# Nanobody design against a molybdopterin synthase sulfur carrier subunit

The target was the molybdopterin synthase sulfur carrier subunit from Chloroflexota.

Target sequence: MHLPAFCTPFGIIGGHQPPSRRVVLNITLRLFAGYRERVGQSVLELTMPDGATVGSVAQMVFERYPGLIGTPNALVIAVNQEYQQHDYALSDGDEVALIPPVSGGRDD

Starting nanobody, numbered sequentially along the chain: QVQLVESGGGLVQAGGSLRLSCAASGSTSSPYWMGWYRQAPGKQRDFLAVIFGGGSTEYADSVKGRFTISRDNAKNTAYLQMNSLKVEDTAVYYCAALDPDNPRRLYWGQGTQVTVSS

Predicted complex (target, then binder):
């Protein structure tokens, strides 16, 4: 059995310090349906500043890829398969899913 | 190669203000985001503020209400207006920018010293 190395392996010597916050966050953005088609990728890896939120990712994506359906302010977003509000602060390694609005109110 | 050059640092009395600039050169594309960080001696580099291409911003709690980030996309330049400065704000201030062509590549400036005296 190997003890977990989930804490900081960077040789914190003689100290009881909380885990260091990262200077930047690396997140994985998952895109579905029309978003995947418009962006051309189902997965996009992004480097974000520490303190980035769900809302900041949505805004950045909509600015970079005009013509996505919906509005960044009202978009439904999941982080690690759980819906989150736009002011939710992201952590390094988070998987963020942008969920397109139901355009199919027309599923008629 | 993209270079980031910070300017505007210096010595200021507590309660005073400074405006930092970060100019990006060597690229014609606007960065996805530009941000400001600082590092006091013996401490890790801390996030302060970020501005995205569309103008949205985020701030660390420690500087909300005192610092304001802005950018001029035509000049690829970010600014940090620092008001109500405290001795604890003494640090080297660094600019960061995300590569517009590779959203995983981050550029850093060399830093500008800000010293706040009481």
């Amino acid at each position: 059995m190997h003890l977990p190395a989930f804490c900081t392996p960077f040789g914190i010597i003689g100290g009881h310090q909380p885990p260091s916050r990262r200077v930047v966050l690396n997140i994985t953005l998952r895109l579905f349906a029309g978003y995947r088609e418009r962006v051309g990728q189902s997965v996009l890896e992004l480097t974000m500043p520490d303190g980035a939120t769900v809302g900041s990712v949505a805004q950045m994506v909509f600015e970079r890829y005009p013509g996505l359906i919906g509005t960044p302010n009202a978009l439904v977003i999941a982080v690690n398969q759980e819906y989150q509000q736009h002011d939710y602060a992201l952590s390094d390694g988070d998987e963020v899913a942008l969920i397109p609005p139901v355009s199919g109110g027309r599923d008629d | 190669q993209v270079q980031l050059v910070e300017s505007g640092g210096g010595l200021v009395q507590a309660g005073g203000s400074l405006r930092l600039s970060c100019a990006a050169s060597g690229s014609t594309s606007s960065p996805y985001w530009m941000g400001w960080y600082r590092q006091a001696p013996g401490k890790q580099r801390d996030f302060l503020a970020v501005i995205f291409g569309g103008g949205s911003t985020e701030y660390a709690d420690s500087v909300k209400g005192r610092f304001t980030i802005s950018r001029d996309n035509a000049k690829n330049t970010a600014y940090l207006q620092m008001n109500s400065l405290k001795v604890e704000d003494t640090a080297v201030y660094y600019c960061a920018a995300l590569d517009p062509d590779n959203p995983r590549r981050l550029y850093w400036g060399q830093g500008t010293q800000v010293t706040v005296s009481s």

All structures and binding outcomes here are computed predictions, with no experimental measurements behind them.

Mutant 1. L106R, in the binder's CDR3, was predicted to strongly disfavor binding relative to the starting design, the first incumbent. Leu106 had rested against target Val24, whereas the arginine variant could not be placed reliably. A long, charged side chain probably suited this nonpolar strand residue poorly.

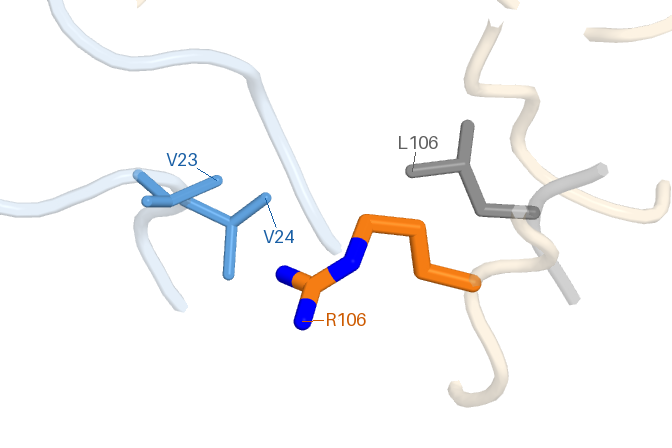
L106R near target Val23 and Val24, with the old side chain gray, the new one orange and target residues blue. Each close-up shows one of several predicted models, with close polar atoms joined by dashes; the description keeps to bonds found in a majority of the models.

Mutant 2. Y32L, G53D and L98R, spanning all three CDRs, made a much weaker predicted binder than the incumbent. No dependable complex emerged. Tyr32 had contacted target Met60 and hydrogen-bonded to Arg64, Gly53 had grazed target Glu63, and Leu98 had lain against target Thr47. Aspartate near a glutamate could be repulsive, but no single change could be blamed.

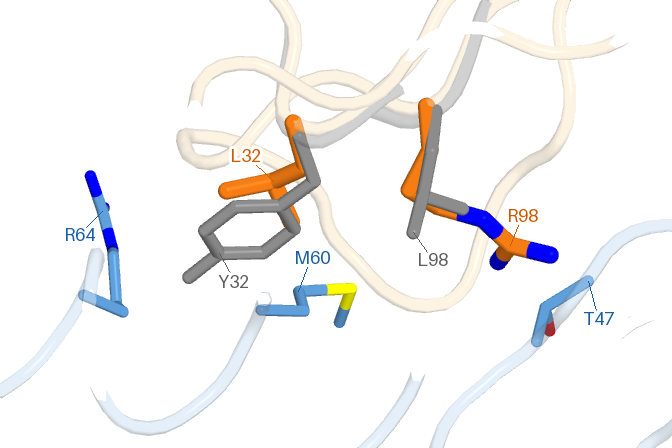
L98R and Y32L on the earlier pose, with target Thr47, Met60 and Arg64.

Mutant 3. Computationally, the binder carrying L98M in CDR3 bound comparably to the incumbent, which stayed. The flexible methionine traded target Thr47 for Met60, while binder Trp33, Arg104 and Leu106 gained contacts with Thr47. These shifts may have balanced out.

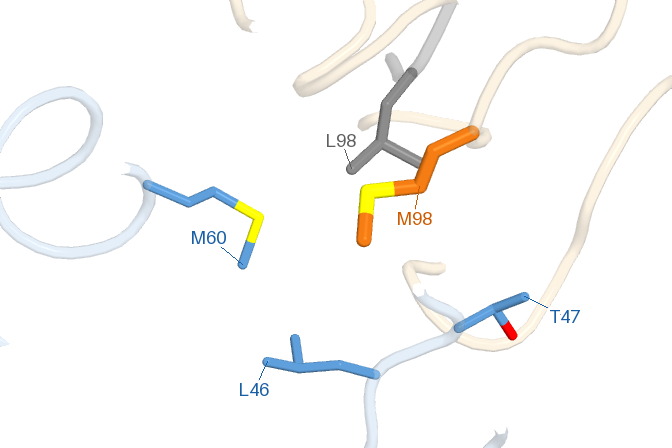
L98M with target Leu46, Thr47 and Met60.

Mutant 4. E58F in CDR2, with R104K and L106I in CDR3, made no appreciable difference to predicted binding and was not kept. Position 58 exchanged a hydrogen bond to target Thr53 for packing against Gly51. Lys104 still touched target Glu45 and bonded to Thr47 through backbone, but lacked arginine's salt bridge. Ile106 met target Thr47 instead of Val24, and binder Leu98 reached target Met60. The lost polar contacts appeared replaceable in this combination.

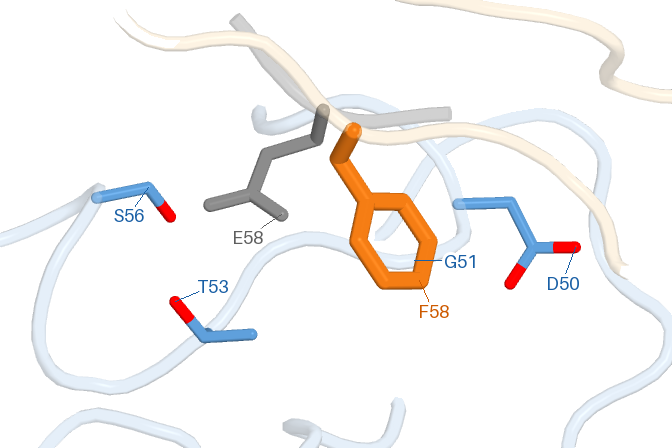
E58F with target Asp50, Gly51, Thr53 and Ser56.

Mutant 5. With W33I, G54H and R104K, one in each CDR, predicted engagement of the target waned sharply. No credible pose remained. Trp33 had covered target Val24, Met48 and Pro49 and hydrogen-bonded to the Thr47 backbone. Gly54 had bonded through its backbone to target Glu63, and Arg104 had paired with Glu45. Since Lys104 was tolerated in mutant 4, the other two changes were likelier causes.

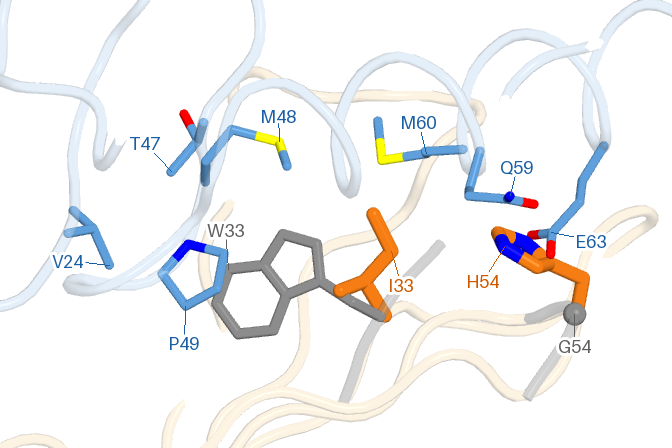
W33I and G54H on the earlier pose, with target Val24, Thr47, Met48, Pro49 and Glu63.

Mutant 6. G54R, in CDR2, had a neutral influence on predicted binding and was set aside. Glycine's backbone hydrogen bond to target Glu63 gave way to arginine packing against that residue, and the binder shifted. Despite the opposite charges, no salt bridge appeared.

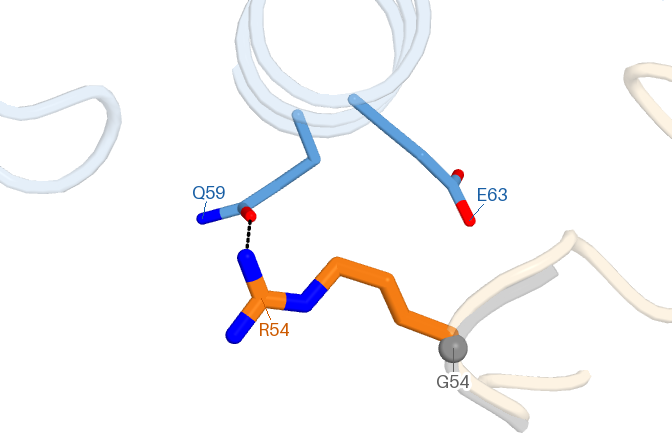
G54R with target Gln59 and Glu63, the old binder laid onto the new pose.

Mutant 7. The CDR3 variant P103N was predicted to be about as effective a binder as the incumbent, which remained. Asparagine preserved proline's packing against target Leu46 and its main-chain hydrogen bond with Thr47. Its amide added a bond to target Arg64, while binder Leu98 lost touch with Thr47. The backbone pairing evidently did not require proline.

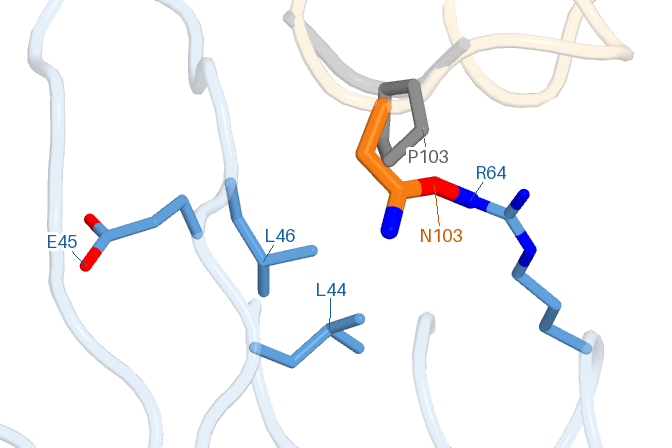
P103N with target Leu44, Glu45, Leu46 and Arg64.

Mutant 8. In the calculations, the binder carrying W33L in CDR1 bound far less favorably than the incumbent. It found no convincing pose. Leucine is hydrophobic, but has neither the broad ring that covered target Val24, Met48 and Pro49 nor an NH group on its side chain to offer the Thr47 backbone. Either loss could have mattered.

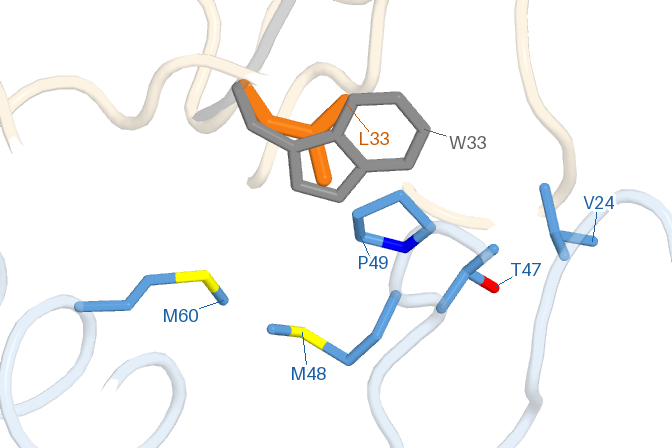
W33L on the earlier pose, with target Val24, Thr47, Met48 and Pro49.

Mutant 9. F52Y, in CDR2, brought a predicted gain in complex formation and became the incumbent. Phenylalanine had touched target Met48, Pro49, Ser56 and Met60; tyrosine kept the two methionines. Binder Tyr32 gained a hydrogen bond to target Tyr65 and binder Arg104 a backbone bond to Thr47, while binder Phe47 left target Asp50. The new hydroxyl had no evident partner, so the benefit may have come from subtle reseating.

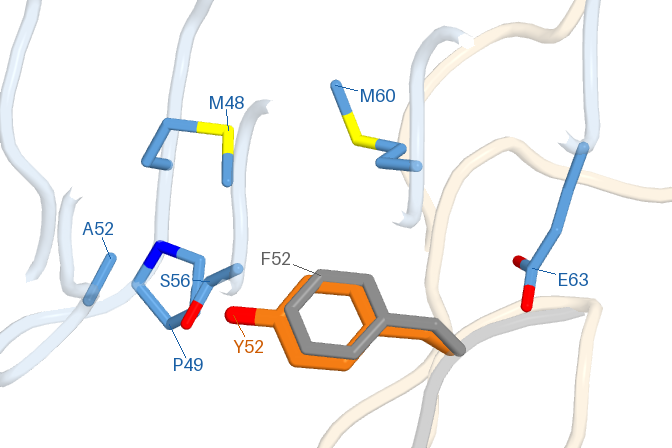
F52Y with target Met48, Pro49, Ser56 and Met60.

Mutant 10. Modelled engagement fell steeply with Y32D in CDR1 and Y52S and E58Q in CDR2. No trustworthy complex was obtained. In the incumbent, Tyr32 had contacted target Met60, Arg64 and Tyr65, Tyr52 had covered Met48 and Met60, and Glu58 had hydrogen-bonded to Ser56. Small, polar serine would leave the methionines poorly covered, although its effect was not isolated.

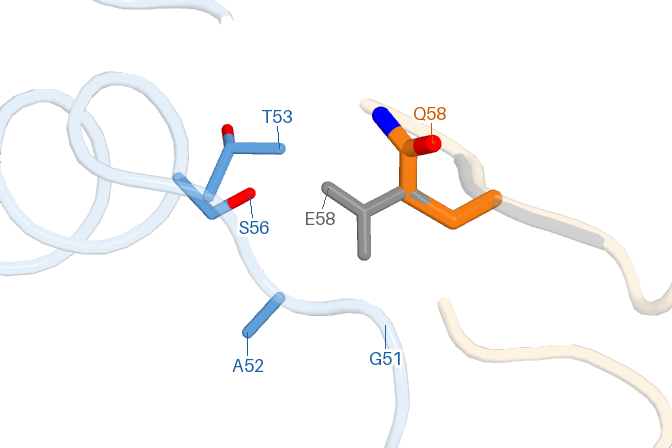
E58Q on the earlier pose, with target Gly51, Ala52, Thr53 and Ser56.

Mutant 11. L98M in CDR3, now alongside Tyr52, disfavored predicted binding and was dropped. Methionine again moved from target Thr47 to Met60. Binder Pro103 gained a backbone bond to target Thr47, and Arg104 a salt bridge with Glu45, so the contacts did not explain the decline. A previously neutral change had become costly in a new background.

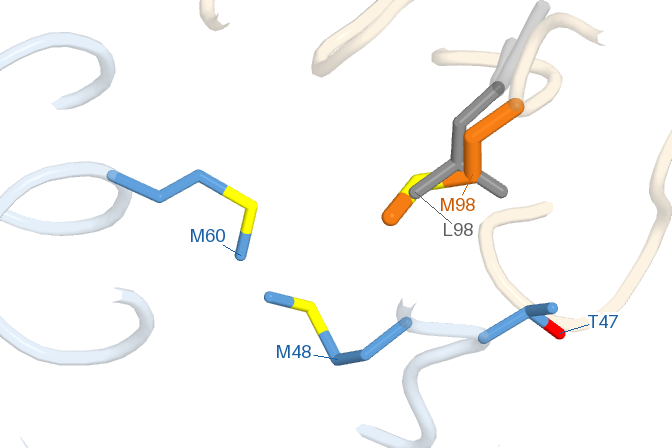
L98M with target Thr47, Met48 and Met60.

Mutant 12. As a variant of the incumbent, Y32D in CDR1 was an equally effective binder in the model and was not adopted. Aspartate still touched target Met60 and formed a salt bridge with Arg64, perhaps offsetting the lost ring and its bond to Tyr65. Binder Phe47 regained target Asp50. Y32D alone therefore did not account for mutant 10.

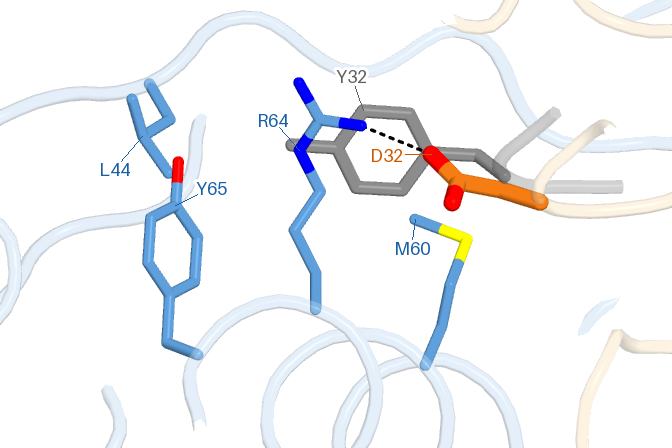
Y32D with target Met60, Arg64 and Tyr65.

Mutant 13. Computationally, the binder carrying G53R in CDR2 compared unfavorably with the incumbent. Arginine pressed against target Glu63, which glycine had only brushed, without forming a salt bridge. Binder Tyr52 slid from target Met60 to Pro49, and Tyr32 lost its bond to Tyr65, although binder Phe47 gained target Asp50. The added bulk may have disturbed its neighbors.

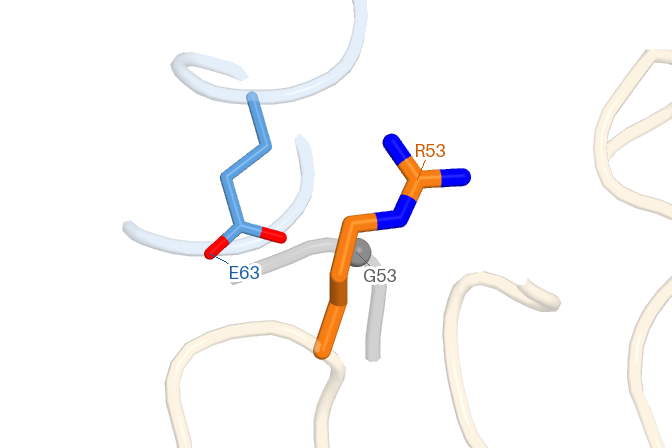
G53R with target Glu63.

Mutant 14. W33F, in CDR1, caused a large predicted loss of binding. No reliable pose was found. Phenylalanine kept an aromatic ring to offer target Met48 and Pro49, but was smaller than tryptophan and could not donate a side-chain hydrogen bond to the Thr47 backbone. Aromatic character alone appeared insufficient.

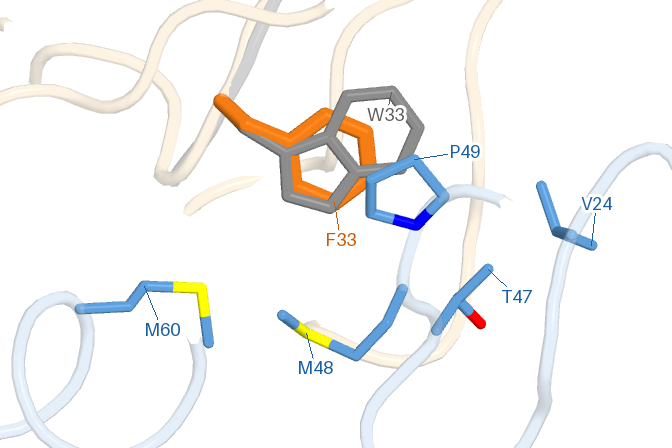
W33F on the earlier pose, with target Thr47, Met48 and Pro49.

Mutant 15. With Y32D, G53R and L106A, one per CDR, predicted engagement intensified, and all three were carried forward. Asp32 again touched target Met60 and paired with Arg64. Arg53 only skimmed target Glu63 and Arg64, and Ala106 grazed Thr47 where leucine had grazed Val24. Binder Leu98 gained target Met60, Pro103 gained Arg64, and binder Phe47 moved from target Pro49 to Asp50. Alone, Y32D had been neutral and G53R harmful, so the gain reflected either the alanine or the combination.

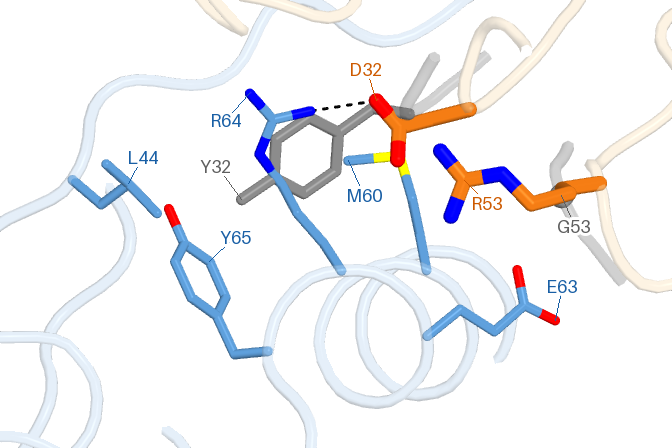
Y32D and G53R with target Met60, Glu63, Arg64 and Tyr65.

Mutant 16. R53L, in CDR2, was predicted to disfavor binding heavily and was discarded. Leucine sat against target Glu63, where arginine had made only light contact. Backbone hydrogen bonds from binder Gly54 to target Glu63 and from binder Pro100 to target Arg64 disappeared, as did Pro103's packing against Arg64. As in mutant 13, crowding Glu63 seemed to unsettle contacts with the target helix.

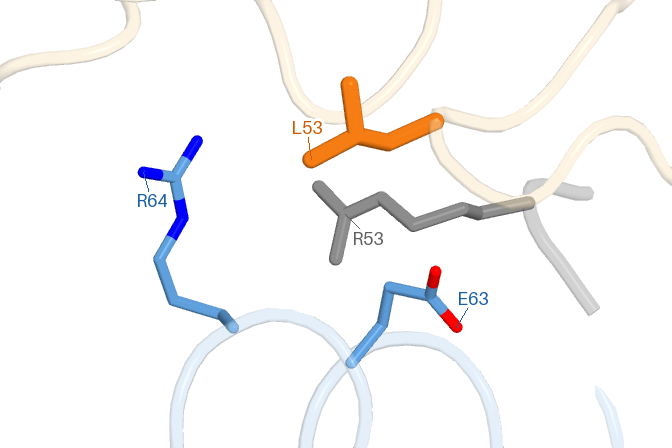
R53L with target Glu63 and Arg64.

Mutant 17. D32N, Y52F and D101F, again one per CDR, gave a far weaker predicted binder than the incumbent. Asn32 kept target Met60 but replaced the Arg64 salt bridge with a hydrogen bond to Glu63. Phe52 kept target Met48 and Ser56 but exchanged Met60 for Pro49. Position 101 remained at the fringe of target Arg64. Removing two negative charges near that arginine was a plausible cause, inseparable here from the loss of tyrosine.

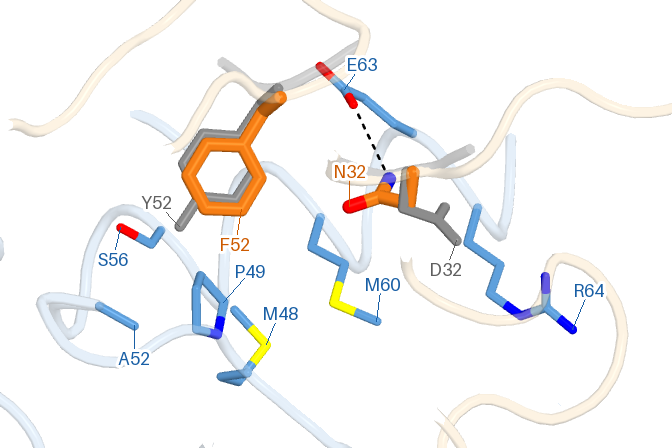
Y52F and D32N with target Met48, Pro49, Ser56, Met60, Glu63 and Arg64.

Mutant 18. In the model, the binder carrying R105F in CDR3 bound more favorably than the incumbent and replaced it. Both side chains made only glancing contact with target Thr47. Binder Arg104 gained a main-chain hydrogen bond with target Glu45, and binder Phe47 recovered target Pro49. The benefit was probably indirect, perhaps through better alignment of CDR3 with the target strand.

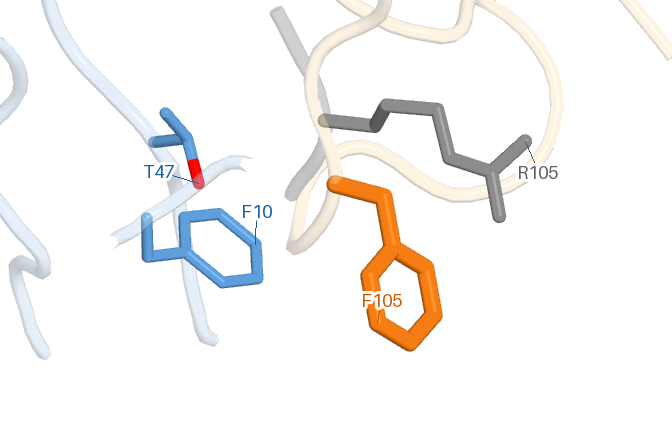
R105F with target Phe10 and Thr47.

Mutant 18 was the best design overall. It carried Y32D, F52Y, G53R, R105F and L106A, had a confidently modelled interface, and was predicted to bind far better than the start.

Final sequence: QVQLVESGGGLVQAGGSLRLSCAASGSTSSPDWMGWYRQAPGKQRDFLAVIYRGGSTEYADSVKGRFTISRDNAKNTAYLQMNSLKVEDTAVYYCAALDPDNPRFAYWGQGTQVTVSS

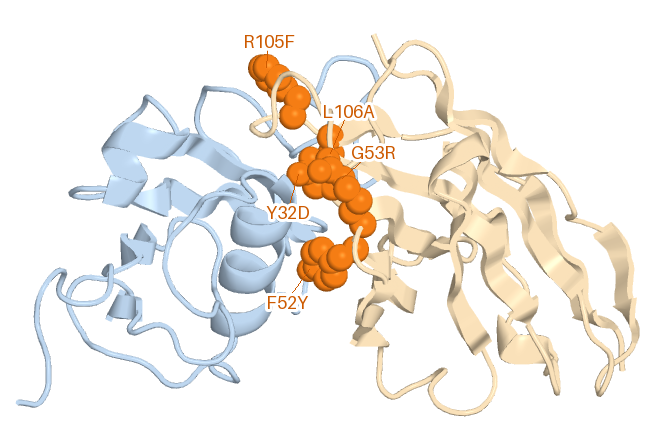
The final complex, with the target pale blue, the binder pale orange and the changed side chains as orange spheres.

The predictions favored a binder that gripped both the target's Glu45–Pro49 strand and its Ser56–Arg64 helix. Along the strand, they called for tryptophan at binder position 33, covering target Met48 and Pro49 and bonding to Thr47, and for backbone pairing from binder positions 103 and 104. At the helix, they favored tyrosine at binder 52, over target Met48 and Met60, and leucine at binder 98. Binder position 32 could meet target Arg64 with either tyrosine or, as in the best design, aspartate.

Around this core, binder framework residues Tyr37, Arg45 and Trp108 enclosed target Val23, binder Phe47 and Val50 covered target Pro49, and binder Asp46 paired with target Arg21, though none of these was varied. Phenylalanine at binder 105 and, in combination, alanine at 106 were favored despite little direct contact.

The predictions argued against replacing Trp33, putting arginine at binder 106, or pressing a bulky residue at binder 53 into target Glu63. Arg53 was favored only in combination, and still lay near the like charge of target Arg64. Because the same change could fare differently in different backgrounds, each preference is best retested as its neighbors change.